Trials on a nanobody against DsrE: meeting an oily helix with charged neighbors

Let's start with the chemical problem. The target is the sulfur reduction protein DsrE from Gammaproteobacteria, possibly a single domain of it. The site is mostly oily: one face of a helix, with leucines from a second helix beside it. But an arginine sits in that helix, a lysine and a glutamate lie nearby, and the loop at the start of the chain offers bare backbone. A binder has to cover the grease without stranding a charge.

Everything you'll hear, structures and outcomes alike, is computed; nobody has measured any of it in a laboratory.

Target, DsrE: MTISNTKKDILVFAISDHAEAMRVAAGLTIFGHRVSCIFVDRHIEENAETIENAELLELCEIEPLSILDDANMQQIDQVQFRAELDKSNHILTI

Starting nanobody: QVQLQESGGGLVQAGGSLRLSCAVSGSIGIILAYGWYRQAPGKQREFVASINFFGETKYRDSVKGRFTISRDNAKNTVYLQMNSLKPEDTAVYYCNAWIGEGNDIFNFRAYWGQGTQVTVSS

Here is the predicted structure of the unmutated complex.
């Protein structure tokens, strides 16, 4: 991703690499973009890397969202999912 | 190697002002954001202020209106102007910078200064 002078609204879909998705979401937020991070395929893997990166998300005040019923995340329904898509002008799938 | 050097701390009476500076030097990639944090004895380090790449600022509620973060991108320096100081502002103040390699903002690290003491007397 090239450096941009334009602030963006970015949606990060966390599909295959949860730890990387969290790290990317944190970096984009620290940089200054508006970021949503949605977990779509499974519950978050709990390992040292995802725990560390979950702490980064908390520091960045990013609330991770999931279409799944996960006790550690805010669950969103189809209407809320559509709303997150509509807010976004860039989508990253990780 | 990246280094952060803080300056401007000291002893001041309540109601007074101080200006902290933090210069980033070394092999610097892209600076994503600067921040100021503080830690009083026996307490956890707490967020004070930040400025992101686009120049947008955030402040801890207890310092809003009294503290101002700013930066000089040409000098890789962040500042904290502290006005109307109170004894509860007494702490070691730390700057940090989130820095990525080149154009890769996803390969980033936080770098911290050594801290500068601010003491506000009654």
């Amino acid at each position: 991703m090239t450096i941009s002078n334009t602030k963006k609204d970015i949606l990060v879909f966390a599909i295959s690499d949860h730890a990387e998705a969290m790290r990317v979401a944190a970096g984009l937020t620290i940089f200054g973009h508006r970021v949503s991070c949605i977990f779509v395929d499974r519950h978050i893997e709990e390992n040292a890397e995802t725990i560390e990166n979950a702490e980064l998300l908390e520091l960045c005040e990013i609330e991770p969202l999931s279409i799944l019923d996960d006790a550690n995340m805010q669950q969103i329904d189809q209407v809320q999912f559509r709303a997150e898509l509509d807010k976004s002008n860039h989508i990253l799938t990780i | 190697q990246v280094q952060l050097q803080e300056s401007g701390g000291g002893l001041v009476q309540a109601g007074g002002s101080l200006r902290l500076s933090c210069a980033v030097s070394g092999s610097i990639g892209i600076i994503l954001a600067y921040g100021w944090y503080r830690q009083a004895p026996g307490k956890q380090r707490e967020f004070v202020a930040s400025i992101n790449f686009f120049g947008e600022t955030k402040y801890r509620d207890s310092v809003k209106g009294r503290f101002t973060i700013s930066r000089d991108n040409a000098k890789n320096t962040v500042y904290l102007q502290m006005n109307s100081l109170k004894p509860e502002d007494t702490a070691v103040y730390y700057c940090n910078a989130w820095i990525g390699e080149g154009n890769d903002i996803f390969n980033f690290r936080a770098y911290w200064g050594q801290g500068t003491q601010v003491t506000v007397s009654s």

Residues are numbered straight along each chain, not by an antibody scheme. The nanobody reaches the target with three loops. In the starting model, loop one puts Ile30, Leu32 and Ala33 near the target's Ile3, Ile30 and Phe31. Loop two brings Phe53, Phe54 and Glu56, the last in a salt bridge with target Lys7. Loop three supplies Trp98, Ile105, Phe106 and Phe108 along the helix. Each trial edits the best version so far, which I'll call the working design.

Trial 1. The edit is Phe53Tyr+Ile105Arg. Binder Phe53, in loop two, lies against target Phe31 and pairs with it backbone to backbone; binder Ile105, in loop three, leans on the same Phe31. Here's what Phe53Tyr+Ile105Arg does to this binder: it is predicted to lower affinity. The model gives no placement reliable enough to read new contacts from. A likely reason is that Arg105 brings a positive charge to an oily spot. The working design stays as it was.

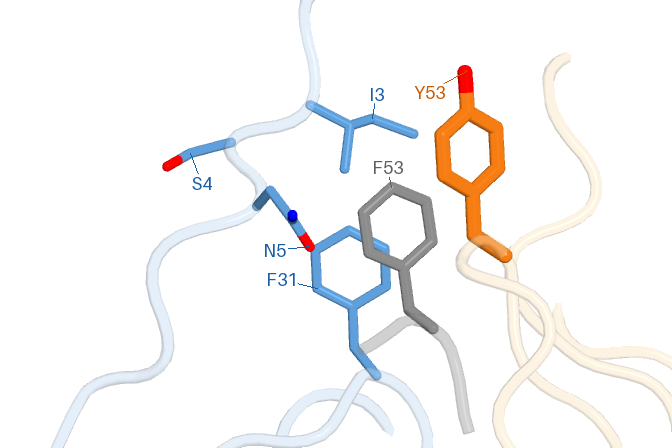
Close-up of Phe53Tyr, with the old side chain gray, the new one orange, and the target's Ile3, Ser4, Asn5 and Phe31 blue. In every panel, a dashed line is a polar contact in that particular model; the text counts only contacts that most of the models share.

Trial 2. Now Phe53Tyr+Asn107Asp. Phe53 has the same job as before, and binder Asn107, in loop three, only grazes target Arg23. Swapped into the working design, the pair is predicted to impair binding. Again the new contacts can't be read with any trust. An acid near an arginine might sound attractive, so simple charge doesn't explain this one. The starting design remains the one to edit.

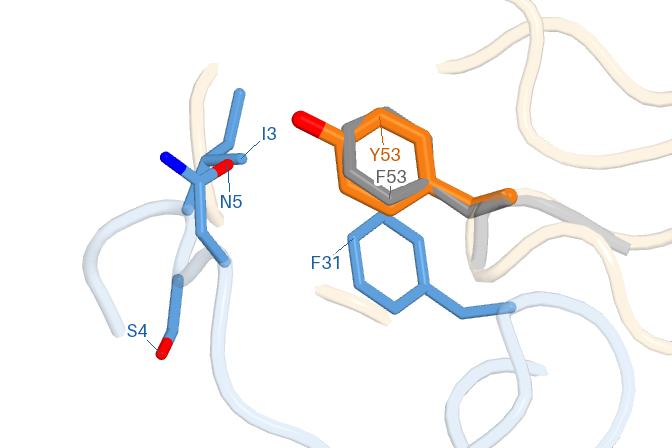
Close-up of Phe53Tyr laid onto the earlier design's pose, with target Ile3, Ser4, Asn5 and Phe31.

Trial 3. Three changes: Ala33Gly+Phe54Asp+Phe106Leu. Binder Ala33, in loop one, touches target Ile30. Phe54, in loop two, spreads over target Asn5, Thr6, Lys7, Phe31, Gly32 and His33. Phe106, in loop three, covers target Met1, Val24 and Leu28, while its backbone hydrogen-bonds to Arg23. With Ala33Gly+Phe54Asp+Phe106Leu, the binder is predicted to hold the target less firmly. No dependable new pose emerges. Aspartate is small and charged, so it probably can't replace the broad ring at 54, though the trial doesn't separate the three edits. The working design is unchanged.

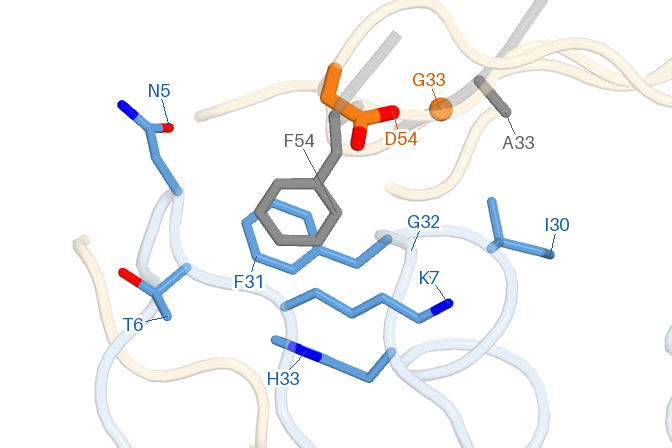
Close-up of Phe54Asp and Ala33Gly, with target Asn5, Thr6, Lys7, Ile30, Phe31, Gly32 and His33.

Trial 4. The edit is Leu32Asn+Asn52Lys+Ile105Leu. Binder Leu32, in loop one, rests on target Ile30 and Phe31; Asn52, in loop two, sits against Gly32; Ile105 still leans on Phe31. Here's what Leu32Asn+Asn52Lys+Ile105Leu does to this binder: it is predicted to lower affinity. The modelled contacts are too uncertain to describe, and nothing here says which of the three is at fault. We keep the starting design.

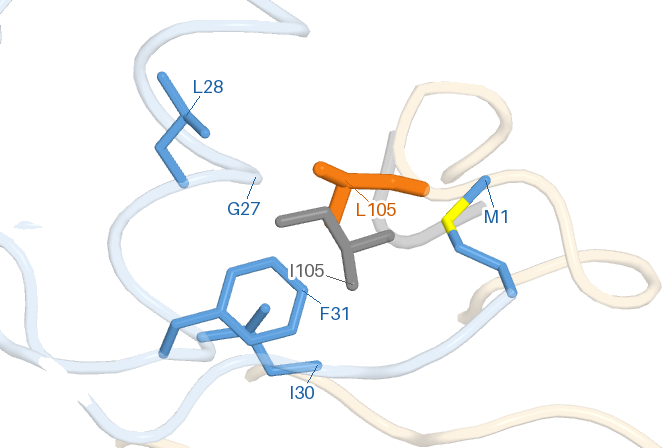
Close-up of Ile105Leu, with target Met1, Gly27, Leu28, Ile30 and Phe31.

Trial 5. Two phenylalanines become tyrosines: Phe54Tyr+Phe106Tyr. Recall that Phe54 spans the target from Asn5 to Lys7 and from Phe31 to His33, and that Phe106 fills the space by Met1, Val24 and Leu28. Swapped into the working design, the double change is predicted to impair binding. We get no trustworthy view of the new rings. Each tyrosine keeps the aromatic ring but adds a polar hydroxyl, which may be unwelcome on an oily surface. The starting design carries on.

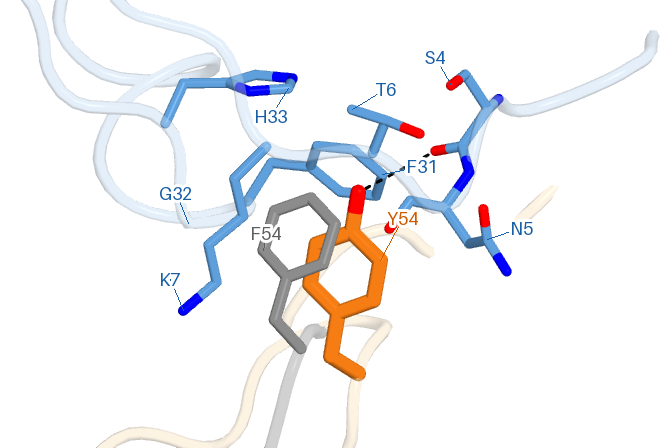
Close-up of Phe54Tyr, with target Ser4, Asn5, Thr6, Lys7, Phe31, Gly32 and His33.

Trial 6. Next comes Leu32Asn+Ala110Pro. Leu32 rests on target Ile30 and Phe31; Ala110, late in loop three, has no lasting contact with the target. With Leu32Asn+Ala110Pro, the binder is predicted to hold the target more firmly. The whole pose shifts. Asn32 keeps Phe31 but gives up Ile30, and Pro110 now lies against target Arg23 and Leu56. Binder Trp98 gains Ala26 and Gly27 while losing Leu59, and binder Asn103 pairs backbone to backbone with target Ile3. Phe54 lets go of His33; Glu56 keeps its salt bridge. Proline's larger nonpolar surface may help, but the two edits arrive together. This version becomes the working design.

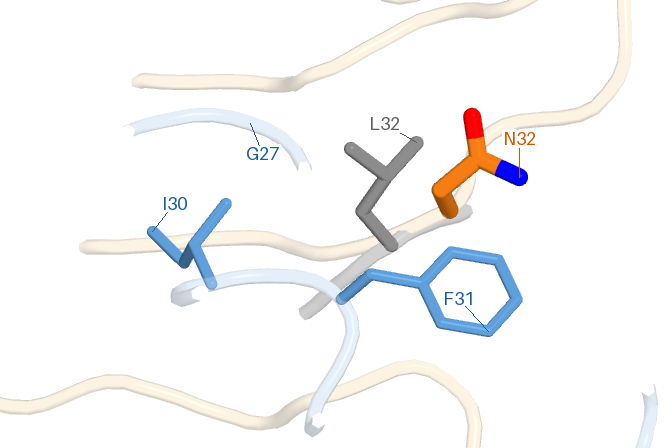
Close-up of Leu32Asn, with target Gly27, Ile30 and Phe31.

Trial 7. The edit is Asn96Pro+Phe108Tyr, both in loop three. In the shifted pose, binder Asn96 just brushes target Ile30, while Phe108 covers Ile3, Gly27 and Phe31 and hydrogen-bonds to Arg23 through its backbone. Here's what Asn96Pro+Phe108Tyr does to this binder: it is predicted to lower affinity by a large margin. The new contacts are not dependable. Proline is rigid, so it may disturb the loop, but Tyr108 could equally be to blame. The working design from trial 6 stands.

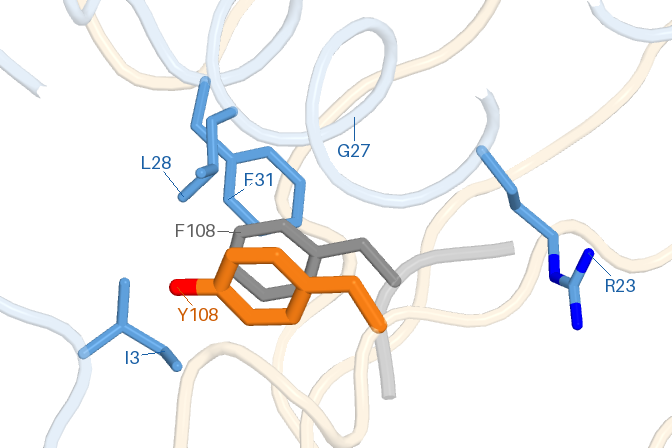
Close-up of Phe108Tyr, with target Ile3, Arg23, Gly27, Leu28 and Phe31.

Trial 8. Phe53Tyr returns, this time as Phe53Tyr+Gly102Ser. Phe53 still lies on target Phe31 and pairs with its backbone; Gly102, in loop three, has no steady contact. Swapped into the working design, this pair is predicted to boost binding. Tyr53 now sits against target Ile3, and Ser102 still touches nothing steadily. The side chain of binder Asn52 hydrogen-bonds to the backbone of Phe31, and Phe54 moves onto Ile3 and Ser4, leaving Lys7 and Gly32. The same tyrosine came with losses in trials 1 and 2, but its partners and the pose were different, so we can't credit it alone. This version goes forward.

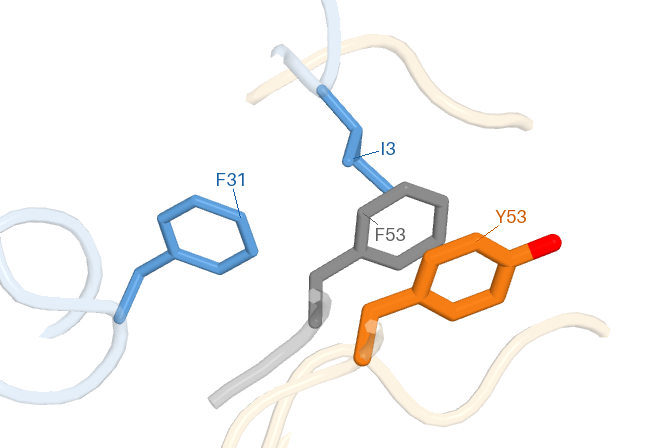
Close-up of Phe53Tyr with the old binder laid onto the new pose, showing target Ile3 and Phe31.

Trial 9. Now Trp98His+Ile105Val, both in loop three. Binder Trp98 spans target Arg23, Ala26, Gly27, Ile30 and Leu56. Ile105 lies against Met1, Thr2 and Leu28 and pairs with Met1 backbone to backbone. With Trp98His+Ile105Val, the binder is predicted to hold the target much less firmly. No reliable pose is available for the new residues. Both replacements are smaller, and histidine is also more polar, so lost oily coverage is the likely reason. The working design from trial 8 stays.

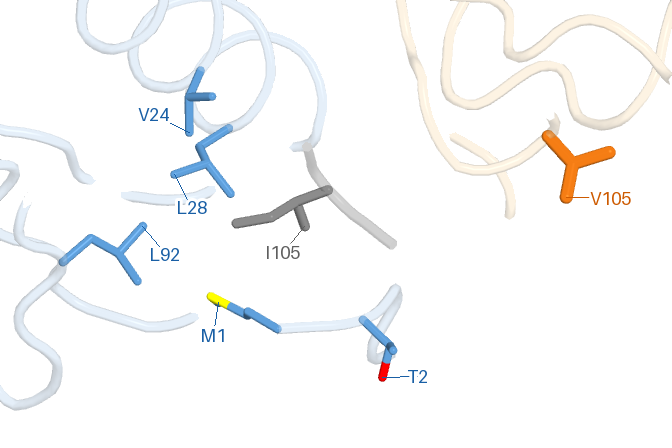
Close-up of Ile105Val laid onto the earlier design's pose, with target Met1, Thr2, Val24, Leu28 and Leu92.

Trial 10. The edit is Glu56Pro+Pro110Ala. Binder Glu56, in loop two, holds its salt bridge with target Lys7; Pro110 rests on Arg23 and Leu56. Here's what Glu56Pro+Pro110Ala does to this binder: it is predicted to lower affinity, and by a lot. The new arrangement can't be read. Proline has no charge to offer Lys7, which probably hurts, though returning position 110 to alanine may contribute too. We retain the trial 8 version.

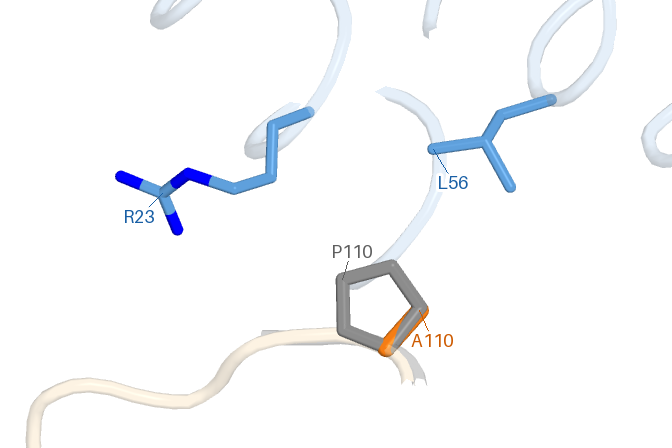
Close-up of Pro110Ala laid onto the earlier design's pose, with target Arg23 and Leu56.

Trial 11. Consider Glu56Asp+Ile105Tyr. Glu56 bridges to target Lys7, and Ile105 covers Met1, Thr2 and Leu28 while pairing with Met1's backbone. Swapped into the working design, the two edits are predicted to impair binding. Yet Tyr105 looks busy: it keeps those contacts, adds Ile3 and His33, and hydrogen-bonds to His33 and to the backbones of Thr2 and Ser4. Asp56, meanwhile, touches nothing steadily, and Tyr53 loses Ile3. Aspartate is one carbon shorter than glutamate, so the lost salt bridge is a plausible cause. The working design doesn't move.

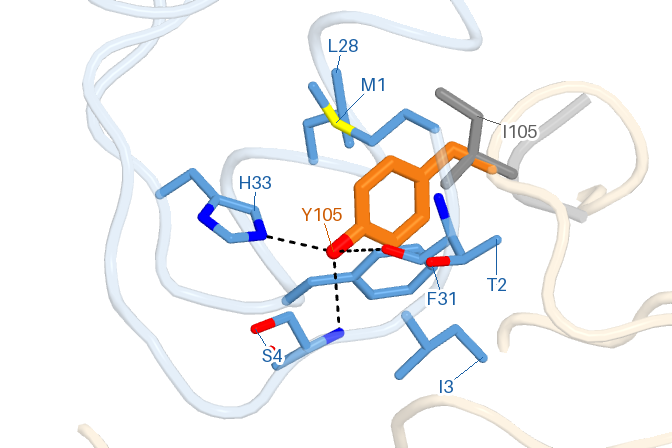
Close-up of Ile105Tyr, with target Met1, Thr2, Ile3, Ser4, Leu28, Phe31 and His33.

Trial 12. Two neighbors in loop two change: Asn52Asp+Phe54Leu. The side chain of Asn52 hydrogen-bonds to the backbone of target Phe31 and rests on that residue; Phe54 covers Ile3, Ser4, Asn5 and Phe31. With Asn52Asp+Phe54Leu, the binder is predicted to hold the target far less firmly. Asp52 only skims Ile30, and Leu54 only skims Asn5. Binder Ile105 and Phe108 pick up Phe31, while Asn103 drops Thr2. Leucine is smaller than phenylalanine, which likely accounts for some of the lost coverage. We go back to the trial 8 version.

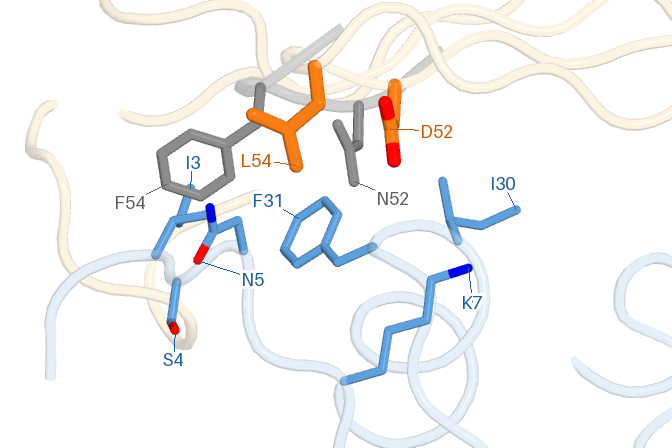
Close-up of Phe54Leu and Asn52Asp, with target Ile3, Ser4, Asn5, Lys7, Ile30 and Phe31.

Trial 13. The edit is Ile30His+Lys58Ser. Binder Ile30, in loop one, lightly meets target Ile3; Lys58, near loop two, lightly meets Thr29. Here's what Ile30His+Lys58Ser does to this binder: it is predicted to lower affinity. Both light touches vanish, and Asn103 loses Thr2. These are small changes in contact, and they don't fully explain the result. The working design remains.

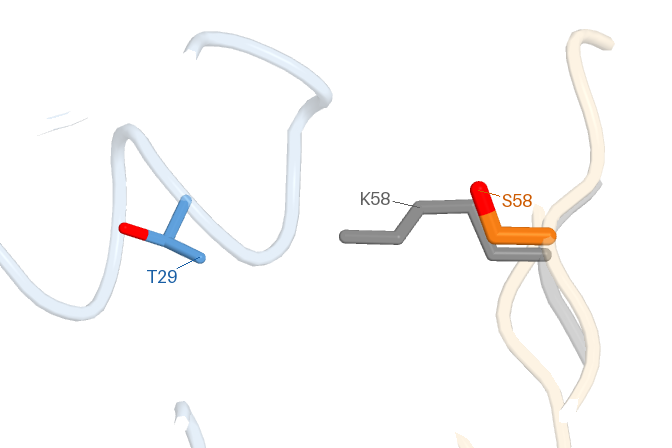
Close-up of Lys58Ser, with target Thr29.

Trial 14. Now Tyr34Met+Arg109Tyr. Binder Tyr34, in loop one, has no steady target contact. Arg109, in loop three, lies against target Arg23, placing two positive charges close together. Swapped into the working design, the pair is predicted to boost binding. Met34 still makes no steady contact. Tyr109 stays against Arg23 and now hydrogen-bonds to it. Removing the like-charge clash is the likely reason, although Tyr34Met was never tested apart from it. This version becomes the working design.

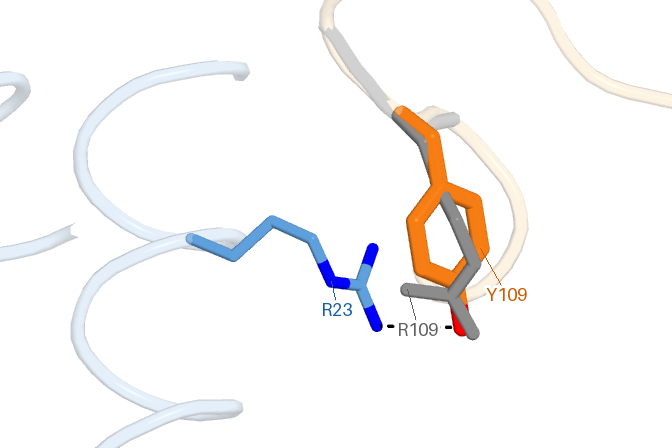
Close-up of Arg109Tyr, with target Arg23.

Trial 15. Here we have Phe54Asp+Phe108Trp. Phe54 covers target Ile3, Ser4, Asn5 and Phe31; Phe108 sits on Ile3 and hydrogen-bonds to Arg23 through its backbone. With Phe54Asp+Phe108Trp, the binder is predicted to hold the target less firmly. Trp108 keeps both contacts and adds Gly27 and Phe31, and binder Asp104 gains a hydrogen bond to Met1's backbone. But Asp54 merely grazes Asn5 and Phe31, Asn32 loses Phe31, and Asn103 no longer rests on Thr2 or Ile3. The small, charged aspartate probably costs more than the tryptophan returns. The trial 14 version stays in place.

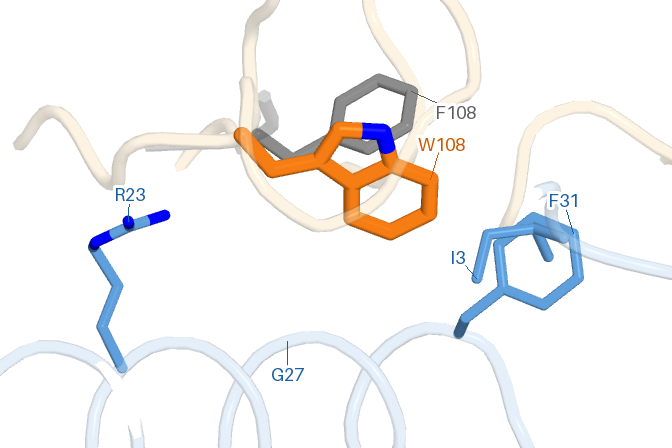
Close-up of Phe108Trp, with target Ile3, Arg23, Gly27 and Phe31.

Trial 16. The edit is Glu101Arg+Phe106Leu. Binder Glu101 has no steady contact; Phe106 lies against target Val24 and Ile94, with its backbone hydrogen-bonded to Arg23. Here's what Glu101Arg+Phe106Leu does to this binder: it is predicted to keep affinity about the same. Leu106 keeps Val24 and the backbone bond but loses Ile94, and Arg101 stays idle. In loop two, Asn52 trades its hydrogen bond for contact with Gly32, Tyr53 regains Phe31, and Phe54 leaves Ile3 and Ser4. Leucine is still oily, which may be why so little changes. The working design is not replaced.

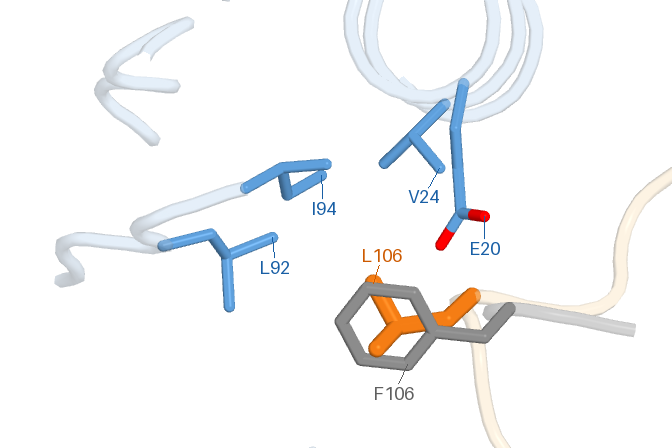
Close-up of Phe106Leu, with target Glu20, Val24, Leu92 and Ile94.

Trial 17. Three edits: Asn32Leu+Phe54Asn+Glu56Asp. Asn32 rests on target Phe31, Phe54 covers Ile3, Ser4, Asn5 and Phe31, and Glu56 bridges to Lys7. Swapped into the working design, the trio is predicted to impair binding. Leu32 gains Ile3 and keeps Phe31. Asn54 only brushes Ser4, Asn5 and Phe31, and Asp56 loses its partner. The likely reason is that small, polar asparagine can't cover what the phenylalanine ring covered, with the lost salt bridge a second suspect. The trial 14 version is kept.

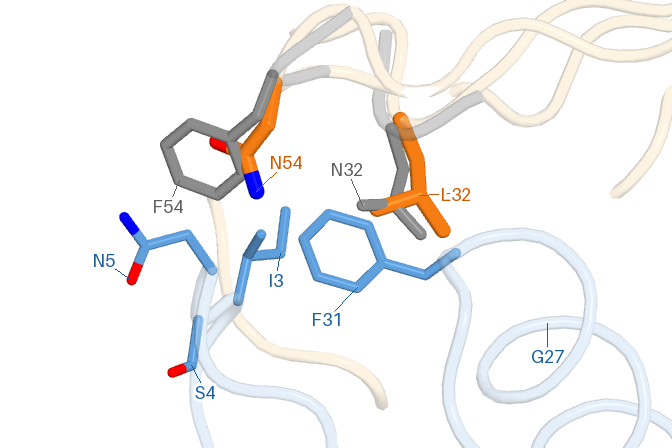
Close-up of Phe54Asn and Asn32Leu, with target Ile3, Ser4, Asn5, Gly27 and Phe31.

Trial 18. Another three: Tyr53Leu+Phe106Ile+Phe108Leu. Tyr53 lightly touches target Ile3 and Phe31. Phe106 lies on Val24 and Ile94, Phe108 lies on Ile3, and both hydrogen-bond to Arg23 through their backbones. With Tyr53Leu+Phe106Ile+Phe108Leu, the binder is predicted to hold the target more firmly. Leu53 settles on Ile3; Ile106 covers Met1, Val24 and Leu92. Both backbone bonds to Arg23 survive, though Leu108 gives up Ile3. Elsewhere, binder Ile30 gains Ile3, Ile105 gains Phe31, and Arg45, in the framework, forms a salt bridge with Glu55. Compact oily side chains seem to suit this surface, but the three can't be ranked. This version goes forward.

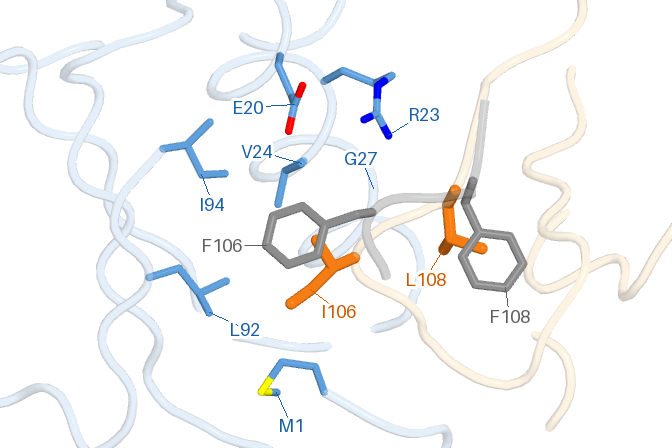
Close-up of Phe106Ile and Phe108Leu, with target Met1, Glu20, Arg23, Val24, Gly27, Leu92 and Ile94.

Trial 19. The edit is Ser50Trp+Asn103Trp+Leu108Glu. Ser50, near loop two, barely meets target Ile30. Asn103 lies on Ile3 and pairs with its backbone, and Leu108 hydrogen-bonds to Arg23 through its own backbone. Here's what Ser50Trp+Asn103Trp+Leu108Glu does to this binder: it is predicted to lower affinity sharply. No new contacts can be read reliably. Two tryptophans are much bulkier than the residues they replace and may not fit, but the glutamate could also be responsible. The working design is untouched.

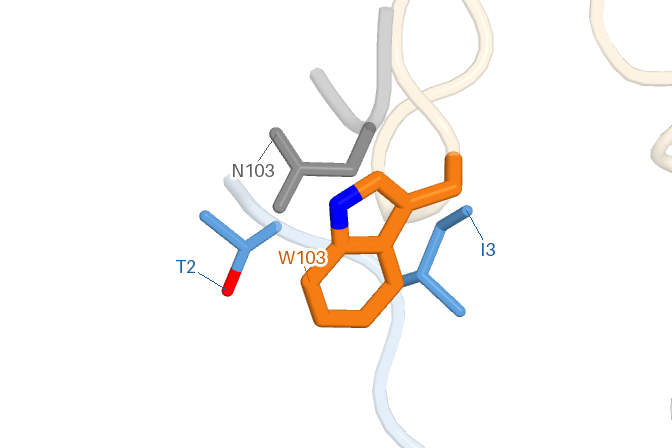
Close-up of Asn103Trp laid onto the earlier design's pose, with target Thr2 and Ile3.

So the overall best is the version from trial 18, predicted to bind far better than the starting nanobody.

Final nanobody: QVQLQESGGGLVQAGGSLRLSCAVSGSIGIINAMGWYRQAPGKQREFVASINLFGETKYRDSVKGRFTISRDNAKNTVYLQMNSLKPEDTAVYYCNAWIGESNDIINLYPYWGQGTQVTVSS

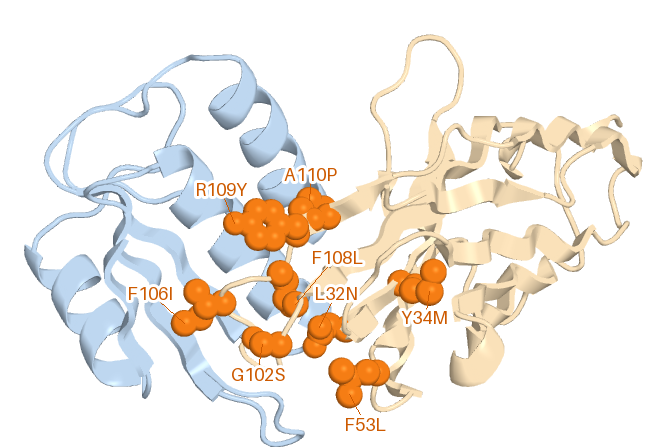
The whole final complex, with the target pale blue, the binder pale orange, and the side chains that differ from the start shown as orange spheres.

What does this target want from a binder? The predictions favor broad oily coverage, with a few well-placed polar partners. At 54, keep phenylalanine: aspartate, asparagine, leucine and tyrosine all come with losses, though always alongside other edits. At 98, the tryptophan spans the helix, and its one replacement, histidine, sits in a much weaker pair. At 105, isoleucine outlasts arginine, leucine, valine and tyrosine, again never tested alone.

Positions 53, 106 and 108 accept leucine, isoleucine and leucine in the final design. Tyrosine at 53 depends on its setting, and leucine at 106 is roughly neutral in trial 16. At 108, the predictions give no support to tyrosine, tryptophan or glutamate, with the same caveat about partners.

For charge, keep glutamate at 56 to meet target Lys7; even aspartate loses that bridge. Near target Arg23, avoid another positive charge: tyrosine at 109 and proline at 110 look favorable, though neither is isolated. At 52, asparagine is the safer choice over lysine or aspartate, but trial 16 suggests its hydrogen bond isn't indispensable. Asparagine at 32 works in the final setting, and asparagine at 103 supports the backbone pairing with target Ile3. Above all, avoid trading broad oily contacts for small or charged side chains, and don't assume that more contacts mean stronger predicted binding: trial 11 gains several and still falls short.